Substitutions in a nanobody against thioredoxin

The starting design is a nanobody modelled against a thioredoxin from Actinomycetota. All structures and outcomes here are computed predictions; none has been measured.

Target sequence: MGRVAWQALAVREVTDASFQREVLEASEPVIVDFWAPWCGPCRAVEPVLAELERVHAGKVAFAKLNIDENIETASRFSVLSIPTTILFEDGRPQETVIGARPRGHYERAWARWLGAET

Starting design: QVQLQESGGGLVQAGGSLRLSCAAAGRLSSRSYMGWFRQAPGKEREFVGTMNWAGTSIYYADSVKGRFIISRDNAKNTVYLQMNSLKPEDTAVYYCAAFVPDPRYNLLWLYWGQGTQVTVSS

The predicted pose of the binder on its target:
């Protein structure tokens, strides 16, 4: 919160060990960013998700999963590219966005969960 | 679209060395990454290391730093994993992976090999 650098904003981390509890058993929808530190396009996604989290506070939770350290979850949910974001609700994947996209793309993809009921 | 074939696995005594090869068939760009993962019996698959095609960015897992070396031969479309000072804990199936850019979607596609067994006896 007190960080001044835009690029230092961070979405919370989840792991293979915590995924069941923190994502699949969560009471709210959770959007998970599958990424790796050596992946150039992956670095563009987190600032966008952090901004979405701020704008749509309380609608969904956001997390990230480093596939270098957590490949089992990536394999389990058939992650075939990075970055990939998957929205999970009630223990199931609901919507997947591949690639690093502008904010509007994510808002359209997740409209049902971000409060765009109309 | 990219097929990967590992070779060079086998049985080796602790303290020994082994070199794995991974030949790629299909289209790779200078911005692709190739690397290695491994899976020990009863454990989850884990990252070992990755290198971009140009050889200018190389990452290793802490557990293998200083012992394992990734290299490449671009003419043969092949990446290598030189494993030195092997320990019984290095026993695993080793998988080659390729991460291939797709600028249309600003992403990297992941491709996997079938794996090669490495067994380090004490």
């Amino acid at each position: 919160m007190g960080r001044v650098a835009w690029q230092a904003l961070a979405v919370r981390e989840v792991t293979d060990a915590s995924f069941q509890r923190e994502v699949l058993e969560a009471s709210e929808p959770v959007i998970v960013d599958f990424w790796a530190p050596w992946c150039g396009p992956c670095r563009a996604v987190e600032p966008v998700l952090a901004e979405l989290e701020r704008v749509h506070a309380g609608k969904v939770a956001f997390a990230k999963l480093n596939i270098d350290e957590n490949i089992e979850t990536a394999s389990r949910f058939s992650v075939l590219s990075i970055p990939t974001t998957i929205l999970f609700e009630d223990g199931r994947p609901q919507e997947t966005v591949i690639g690093a996209r502008p904010r509007g793309h994510y808002e359209r993809a997740w409209a049902r969960w971000l409060g765009a009921e109309t | 679209q990219v097929q990967l074939q590992e070779s060079g696995g086998g049985l080796v005594q602790a303290g020994g060395s082994l070199r794995l090869s991974c030949a790629a068939a299909g289209r790779l760009s200078s911005r692709s990454y190739m690397g290695w993962f491994r899976q020990a019996p009863g454990k989850e698959r884990e990252f070992v290391g990755t290198m971009n095609w140009a050889g200018t960015s190389i990452y290793y897992a802490d557990s293998v730093k200083g012992r394992f070396i990734i290299s490449r031969d671009n003419a043969k479309n092949t990446v290598y994993l030189q494993m030195n000072s092997l320990k019984p804990e290095d026993t695993a199936v080793y998988y080659c992976a390729a991460f291939v850019p797709d600028p249309r979607y600003n992403l990297l596609w992941l491709y996997w090999g079938q794996g090669t067994q490495v067994t380090v006896s004490s």

Residues are numbered sequentially along each chain, without an antibody numbering scheme. The binder's CDR3 loop lies along the target's surface, with Tyr105 and Asn106 making backbone hydrogen bonds to target Ala100, Leu108 to target Ile82, and Leu110 to target Leu80. Binder Tyr33, Thr50, Tyr59, Phe99 and Leu108 gather around target Trp38, while the framework meets target Asp16, Asp68, Ile71 and Glu72.

Each candidate carries substitutions in the binder and is compared with the parent, the best design up to that point.

1. Is it correct to say that a candidate with serine in place of Tyr105 outperforms the parent? Incorrect; it is predicted to underperform. In the parent, this CDR3 tyrosine rests against target Arg101 and bonds through its backbone to target Ala100. The candidate has no reliable pose, so the loss of the ring's broad surface is only a possible explanation.

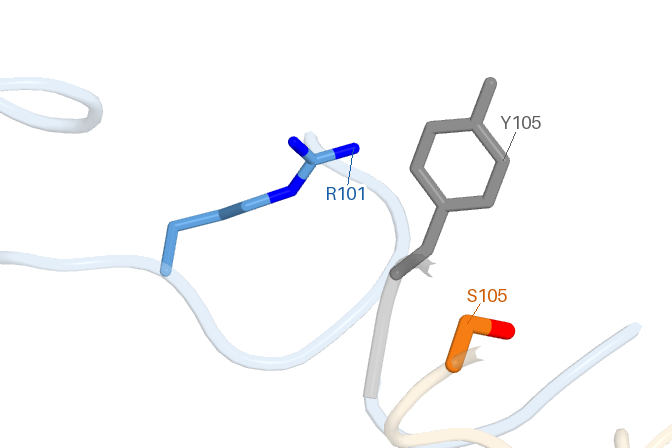
Serine (orange) in place of binder Tyr105 (gray), with target Arg101 (blue). Throughout, dashed lines are the polar contacts of just the one model drawn; only those that persist from model to model count as bonds in the text.

2. Is the binder improved by methionine in place of Tyr105 and threonine in place of Leu108? It appears not; predicted binding worsens. The parent's Leu108 lies against target Trp38 and Cys39, a nonpolar patch that may suit a short, polar threonine less well. The candidate's placement is uncertain, however, and neither substitution can be singled out.

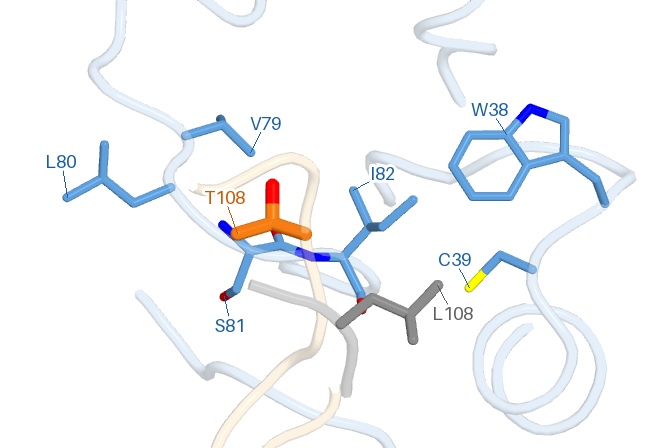
Threonine in place of Leu108, overlaid on the parent's pose, with target Trp38, Cys39 and Val79 to Ile82.

3. True or false: methionine in place of Leu110 makes a weaker binder. False; it is predicted to be stronger. Methionine keeps this CDR3 position's backbone bond to target Leu80 and its packing on Leu80, Ser81 and Ile82, and also reaches target Val79. Binder Tyr105 gains contact with target Ile98. The longer, flexible side chain probably fits this largely nonpolar stretch better. This candidate becomes the parent.

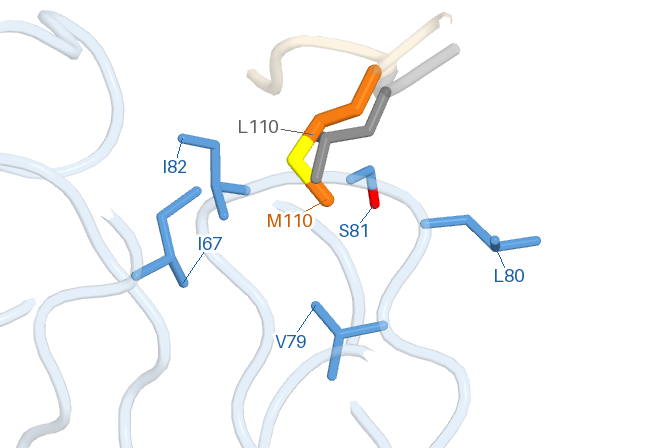
Methionine in place of Leu110, with target Ile67 and Val79 to Ile82.

4. Does a candidate with phenylalanine in place of Tyr33 outperform the parent? No; it is predicted to fall far short. In the current parent, this CDR1 tyrosine only grazes target Trp38 and Gly40, and phenylalanine grazes just Trp38. The missing hydroxyl may matter, since Tyr33 hydrogen-bonds to the backbone of Trp38 in the starting design, but the parent's light contacts do not explain so large a drop.

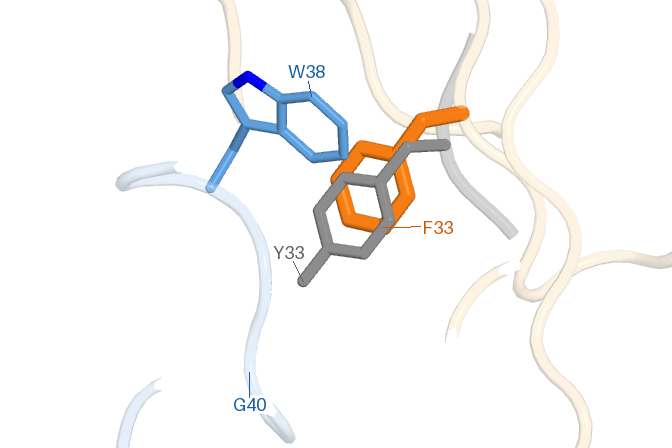
Phenylalanine in place of Tyr33, with target Trp38 and Gly40.

5. Is the binder improved by valine in place of Asn106 and isoleucine in place of Leu107? It appears not; predicted binding worsens greatly. In the parent's CDR3, Asn106 meets target Pro41 and Ala100, and Leu107 meets target Ser81, Ile98 and Gly99. Both replacements branch close to the backbone and might strain the loop, but there is no dependable pose in which to check this.

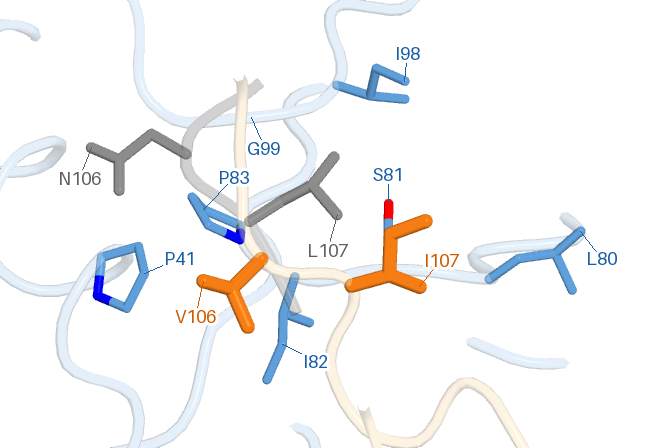
Valine and isoleucine in place of Asn106 and Leu107, overlaid on the parent's pose, with target Pro41, Leu80 to Pro83, Ile98 and Gly99.

6. True or false: tyrosine in place of Phe99, with leucine in place of Met110, makes a weaker binder. True; it is predicted to be much weaker. The binder docks differently. Position 99 in CDR3 leaves target Trp38 to lie against target Ile67 and hydrogen-bond to Asp68, while position 110 loses its hold on target Val79 to Ile82. Leucine sits well there in the starting design, which casts suspicion on the tyrosine without isolating it.

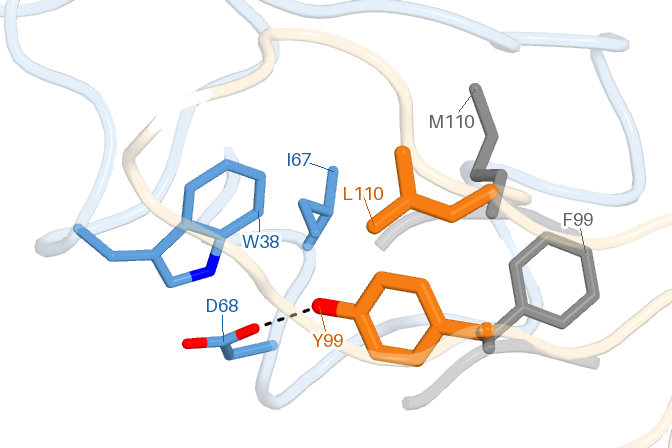
Tyrosine in place of Phe99 and leucine in place of Met110, with the parent overlaid on the candidate's pose and target Trp38, Ile67 and Asp68 drawn.

7. Is it correct to say that tyrosine in place of Leu107 lets the candidate outperform the parent? Incorrect; it is predicted to do far worse. Tyrosine meets the same target residues, Ser81, Ile98 and Gly99, but its neighbors suffer. Binder Tyr105 and Trp109 both lose target Ile98, and Tyr105 loses its backbone bond to target Ala100. The bulky ring may push the surrounding loop away.

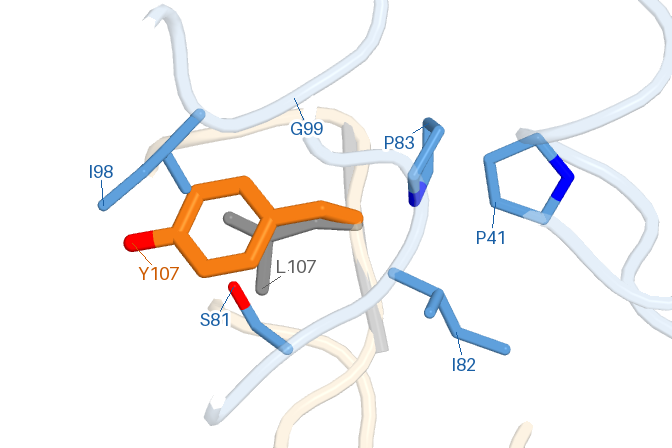
Tyrosine in place of Leu107, with target Pro41, Ser81 to Pro83, Ile98 and Gly99.

8. Is the binder improved by leucine in place of Phe99 and phenylalanine in place of Asn106? It appears not; computed binding is far poorer. The pair removes a ring from beside target Trp38 and adds one where asparagine meets target Pro41 and Ala100. The candidate finds no convincing pose, and either change could be responsible.

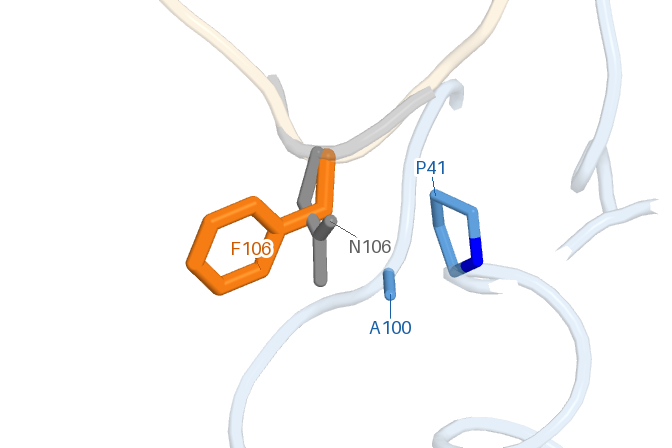
Phenylalanine in place of Asn106, with target Pro41 and Ala100.

9. True or false: aspartate in place of Thr50 makes a weaker binder. True; it is predicted to be weaker. The CDR2 threonine touches target Trp38, whereas aspartate makes no lasting contact. Binder Phe47 also loses Trp38, and Tyr105 and Trp109 lose target Ile98. A charged group that prefers water is probably a poor neighbor for the tryptophan's ring.

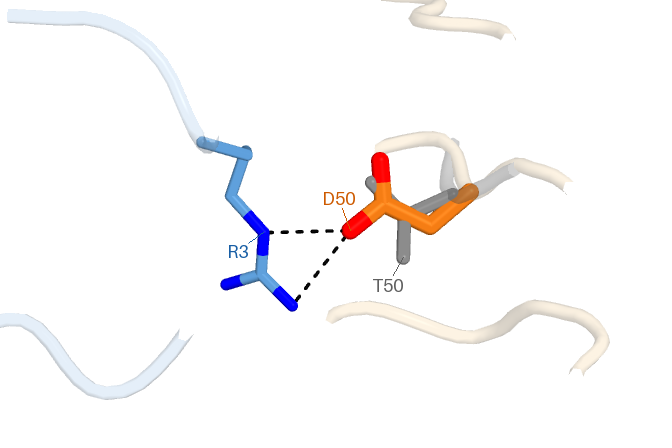
Aspartate in place of Thr50, with the parent overlaid on the candidate's pose and target Arg3 drawn.

10. Does a candidate with asparagine in place of Leu108 outperform the parent? No; it is expected to underperform. The backbone bond to target Ile82 survives, but the side chain trades target Cys39 and Pro41 for Trp38. Binder Phe37 gains target Ile71, while Phe47 loses Trp38 and Tyr105 loses both its Ile98 contact and its Ala100 bond. A polar amide seems to fit this nonpolar site less well than leucine.

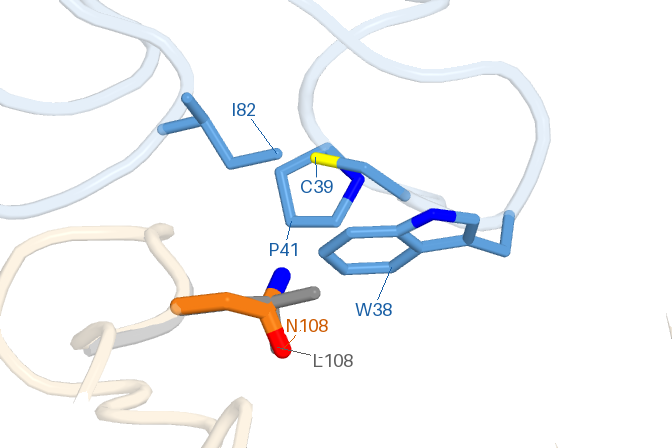
Asparagine in place of Leu108, with target Trp38, Cys39, Pro41 and Ile82.

11. Is the binder improved by threonine in place of Trp109? It appears not; predicted binding drops sharply. The CDR3 tryptophan spans target Leu80, Ser81 and Ile98, while threonine only brushes the first two. Binder Tyr105 again loses target Ile98 and Ala100. The large ring probably both covers the surface and steadies the loop.

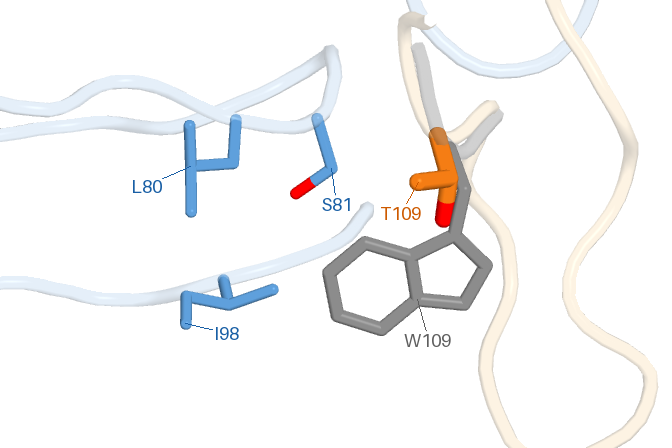
Threonine in place of Trp109, with target Leu80, Ser81 and Ile98.

12. True or false: isoleucine in place of Leu107, with threonine in place of Trp109, makes a weaker binder. True; it is predicted to be far weaker. Both original residues lie against target Ser81 and Ile98, and the candidate cannot be placed with confidence. Threonine alone is already very costly, so this says little about isoleucine.

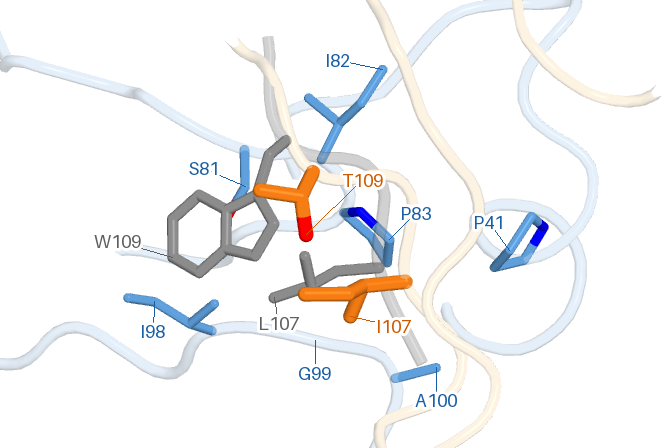
Isoleucine and threonine in place of Leu107 and Trp109, with target Pro41, Ser81 to Pro83 and Ile98 to Ala100.

13. Is it correct to say that a candidate with only leucine in place of Phe99 outperforms the parent? Incorrect; it is predicted to underperform by a wide margin. The parent's ring lies against target Trp38, and with leucine no trustworthy pose emerges. Nonpolar character alone seems insufficient here. This substitution could also account for the result of candidate 8.

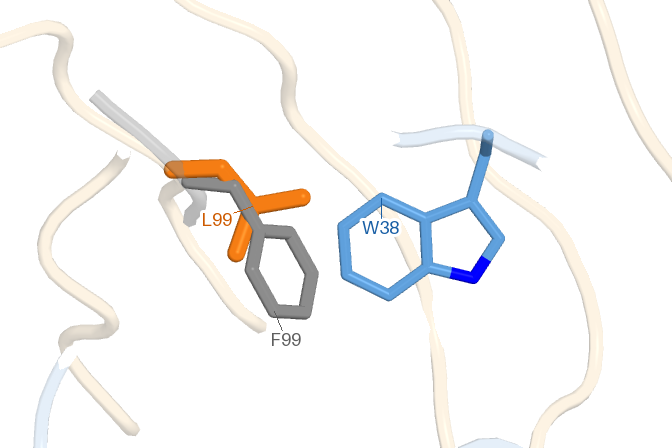
Leucine in place of Phe99, with target Trp38.

14. Is the binder improved by isoleucine in place of Thr50 and alanine in place of Leu107? It appears so; predicted binding strengthens. Isoleucine keeps the contact with target Trp38 and offers it more nonpolar surface. Alanine only skims target Ser81 to Pro83, Ile98 and Gly99, where leucine packed against Ser81, Ile98 and Gly99. Binder Phe99 gains target Ile67 and Ile82. This comparison cannot divide the credit, and both substitutions pass into the new parent.

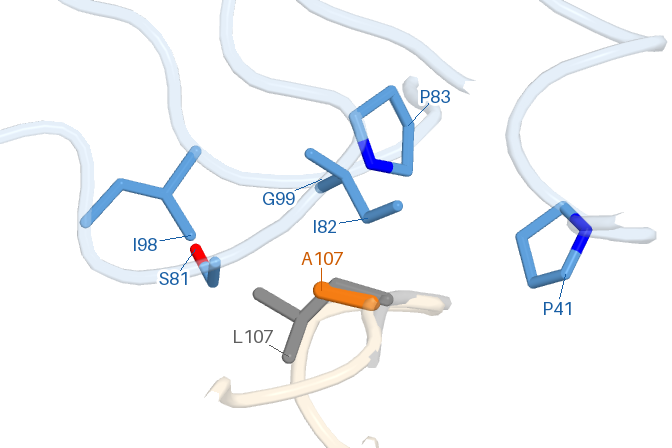
Alanine in place of Leu107, with target Pro41, Ser81 to Pro83, Ile98 and Gly99.

15. True or false: serine in place of Arg31, with tryptophan in place of Tyr59, makes a weaker binder. False; it is predicted to be stronger. Position 31 in CDR1 has no persistent target contact before or after. Position 59 in CDR2 stays against target Trp38, and binder Leu108 gains target Pro41. The broader ring is a plausible cause, though it is not tested alone. Both substitutions are carried forward.

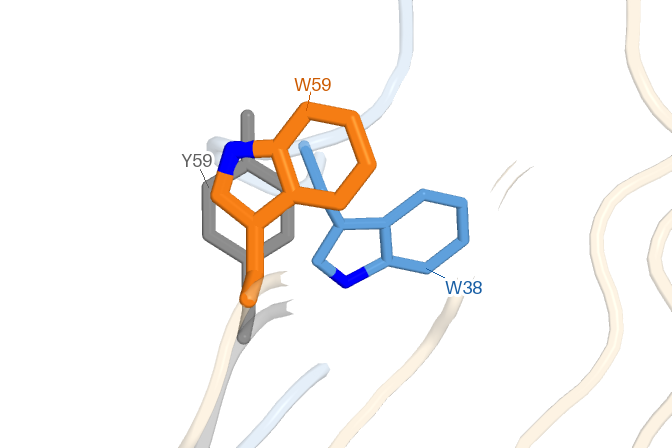
Tryptophan in place of Tyr59, with target Trp38.

16. Does a candidate with tryptophan in place of Tyr33 and tyrosine in place of Trp59 outperform the parent? No; it is predicted to underperform. Both positions still meet target Trp38, while binder Leu108 gains Trp38 and loses target Pro41. The placement of each ring may matter, but these contacts do not show which substitution is costly.

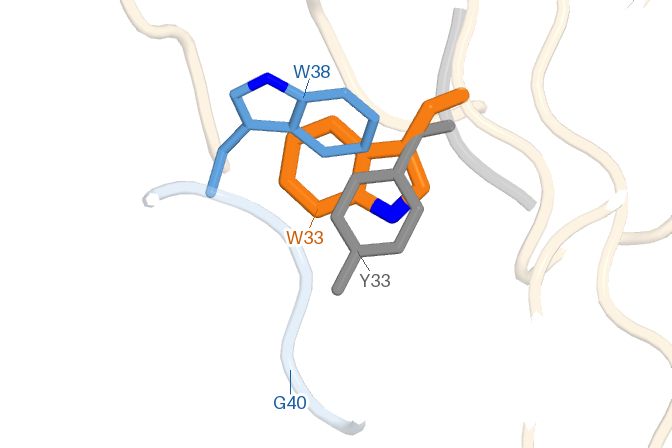
Tryptophan in place of Tyr33, with target Trp38 and Gly40.

17. Is the binder improved by arginine in place of Phe99 and glutamine in place of Tyr105? It appears not; modelled binding is much worse. The parent's Phe99 sits among target Trp38, Ile67 and Ile82, and its Tyr105 rests on target Ile98. Charged or polar replacements probably suit such partners poorly, though the candidate's pose is too uncertain to show it or to separate their effects.

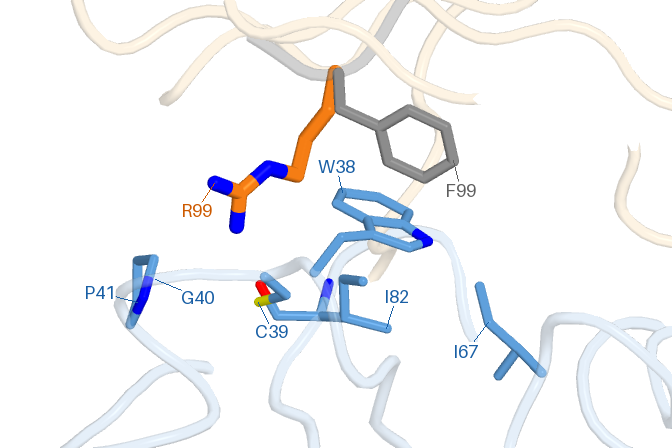
Arginine in place of Phe99, overlaid on the parent's pose, with target Trp38 to Pro41, Ile67 and Ile82.

18. True or false: threonine in place of Ile50 makes a weaker binder. True; predicted binding weakens. Threonine still touches target Trp38, and binder Trp59 gains target Pro37, but Phe99 loses target Ile67 and Ile82, the contacts it gained in candidate 14. This reversal isolates a benefit of isoleucine, which may help seat Phe99 against the target.

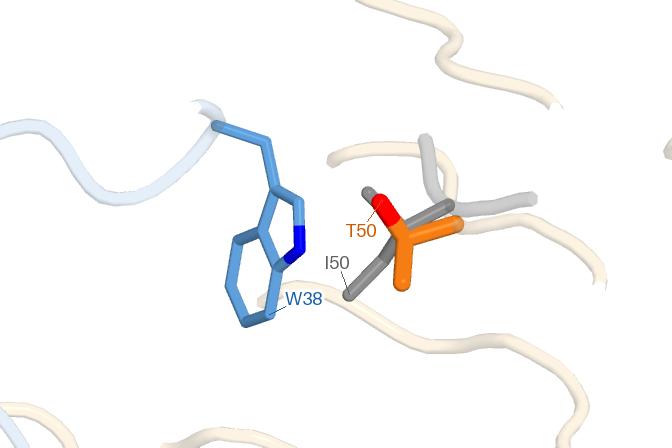
Threonine in place of Ile50, with target Trp38.

19. Is it correct to say that a candidate with aspartate in place of Phe99 and tyrosine in place of Asn106 outperforms the parent? Incorrect; it is predicted to do far worse. A charge replaces the ring among target Trp38, Ile67 and Ile82, and a bulky ring replaces the asparagine that touches and bonds to target Ala100. Either might disrupt the fit, and no reliable pose is available to distinguish them.

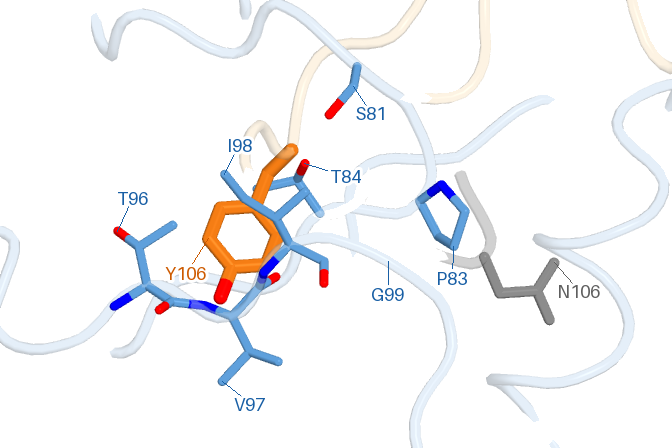
Tyrosine in place of Asn106, overlaid on the parent's pose, with target Ser81, Pro83, Thr84 and Thr96 to Gly99.

The best design overall is candidate 15, which differs from the start by Ser31, Ile50, Trp59, Ala107 and Met110. It is predicted to bind far better than the starting design, and its interface is modelled with confidence.

Final design: QVQLQESGGGLVQAGGSLRLSCAAAGRLSSSSYMGWFRQAPGKEREFVGIMNWAGTSIWYADSVKGRFIISRDNAKNTVYLQMNSLKPEDTAVYYCAAFVPDPRYNALWMYWGQGTQVTVSS

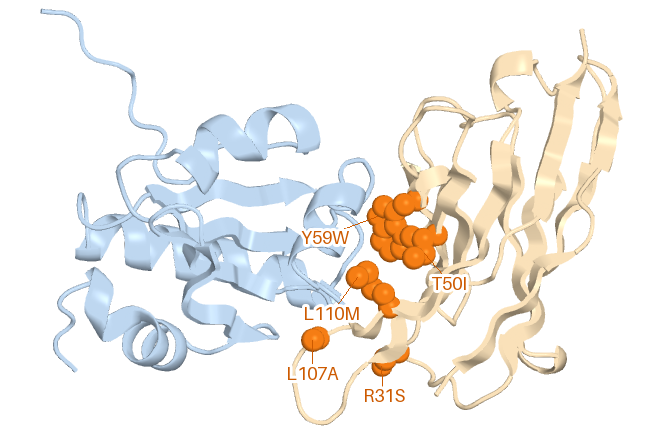
The final complex, with the target pale blue, the binder pale orange and the side chains that differ from the start as orange spheres.

The predictions favor a binder that surrounds target Trp38 with aromatic and nonpolar side chains, here Tyr33, Phe47, Ile50, Trp59 and Phe99. Position 50 does better with isoleucine than threonine, and better with threonine than aspartate. Position 33 prefers tyrosine to phenylalanine. Every candidate that replaces Phe99 fares far worse, although only leucine is tried alone. The support for Trp59 comes solely from paired substitutions.

They also favor a CDR3 held by backbone bonds from Asn106, Leu108 and Met110 to target Ala100, Ile82 and Leu80. Its side chains do best as a leucine at 108 against target Cys39 and Pro41, a broad tryptophan at 109 and a flexible methionine at 110 along target Leu80 and Ser81, and a tyrosine at 105 on target Ile98. Position 107 accommodates a small alanine, though its own benefit is unproven, and Asn106 is never changed alone.

On these predictions, the things to avoid are charged or polar replacements in the nonpolar patch around target Trp38, Cys39 and Pro41, small side chains at binder positions 105 and 109, and a bulky ring at binder position 107.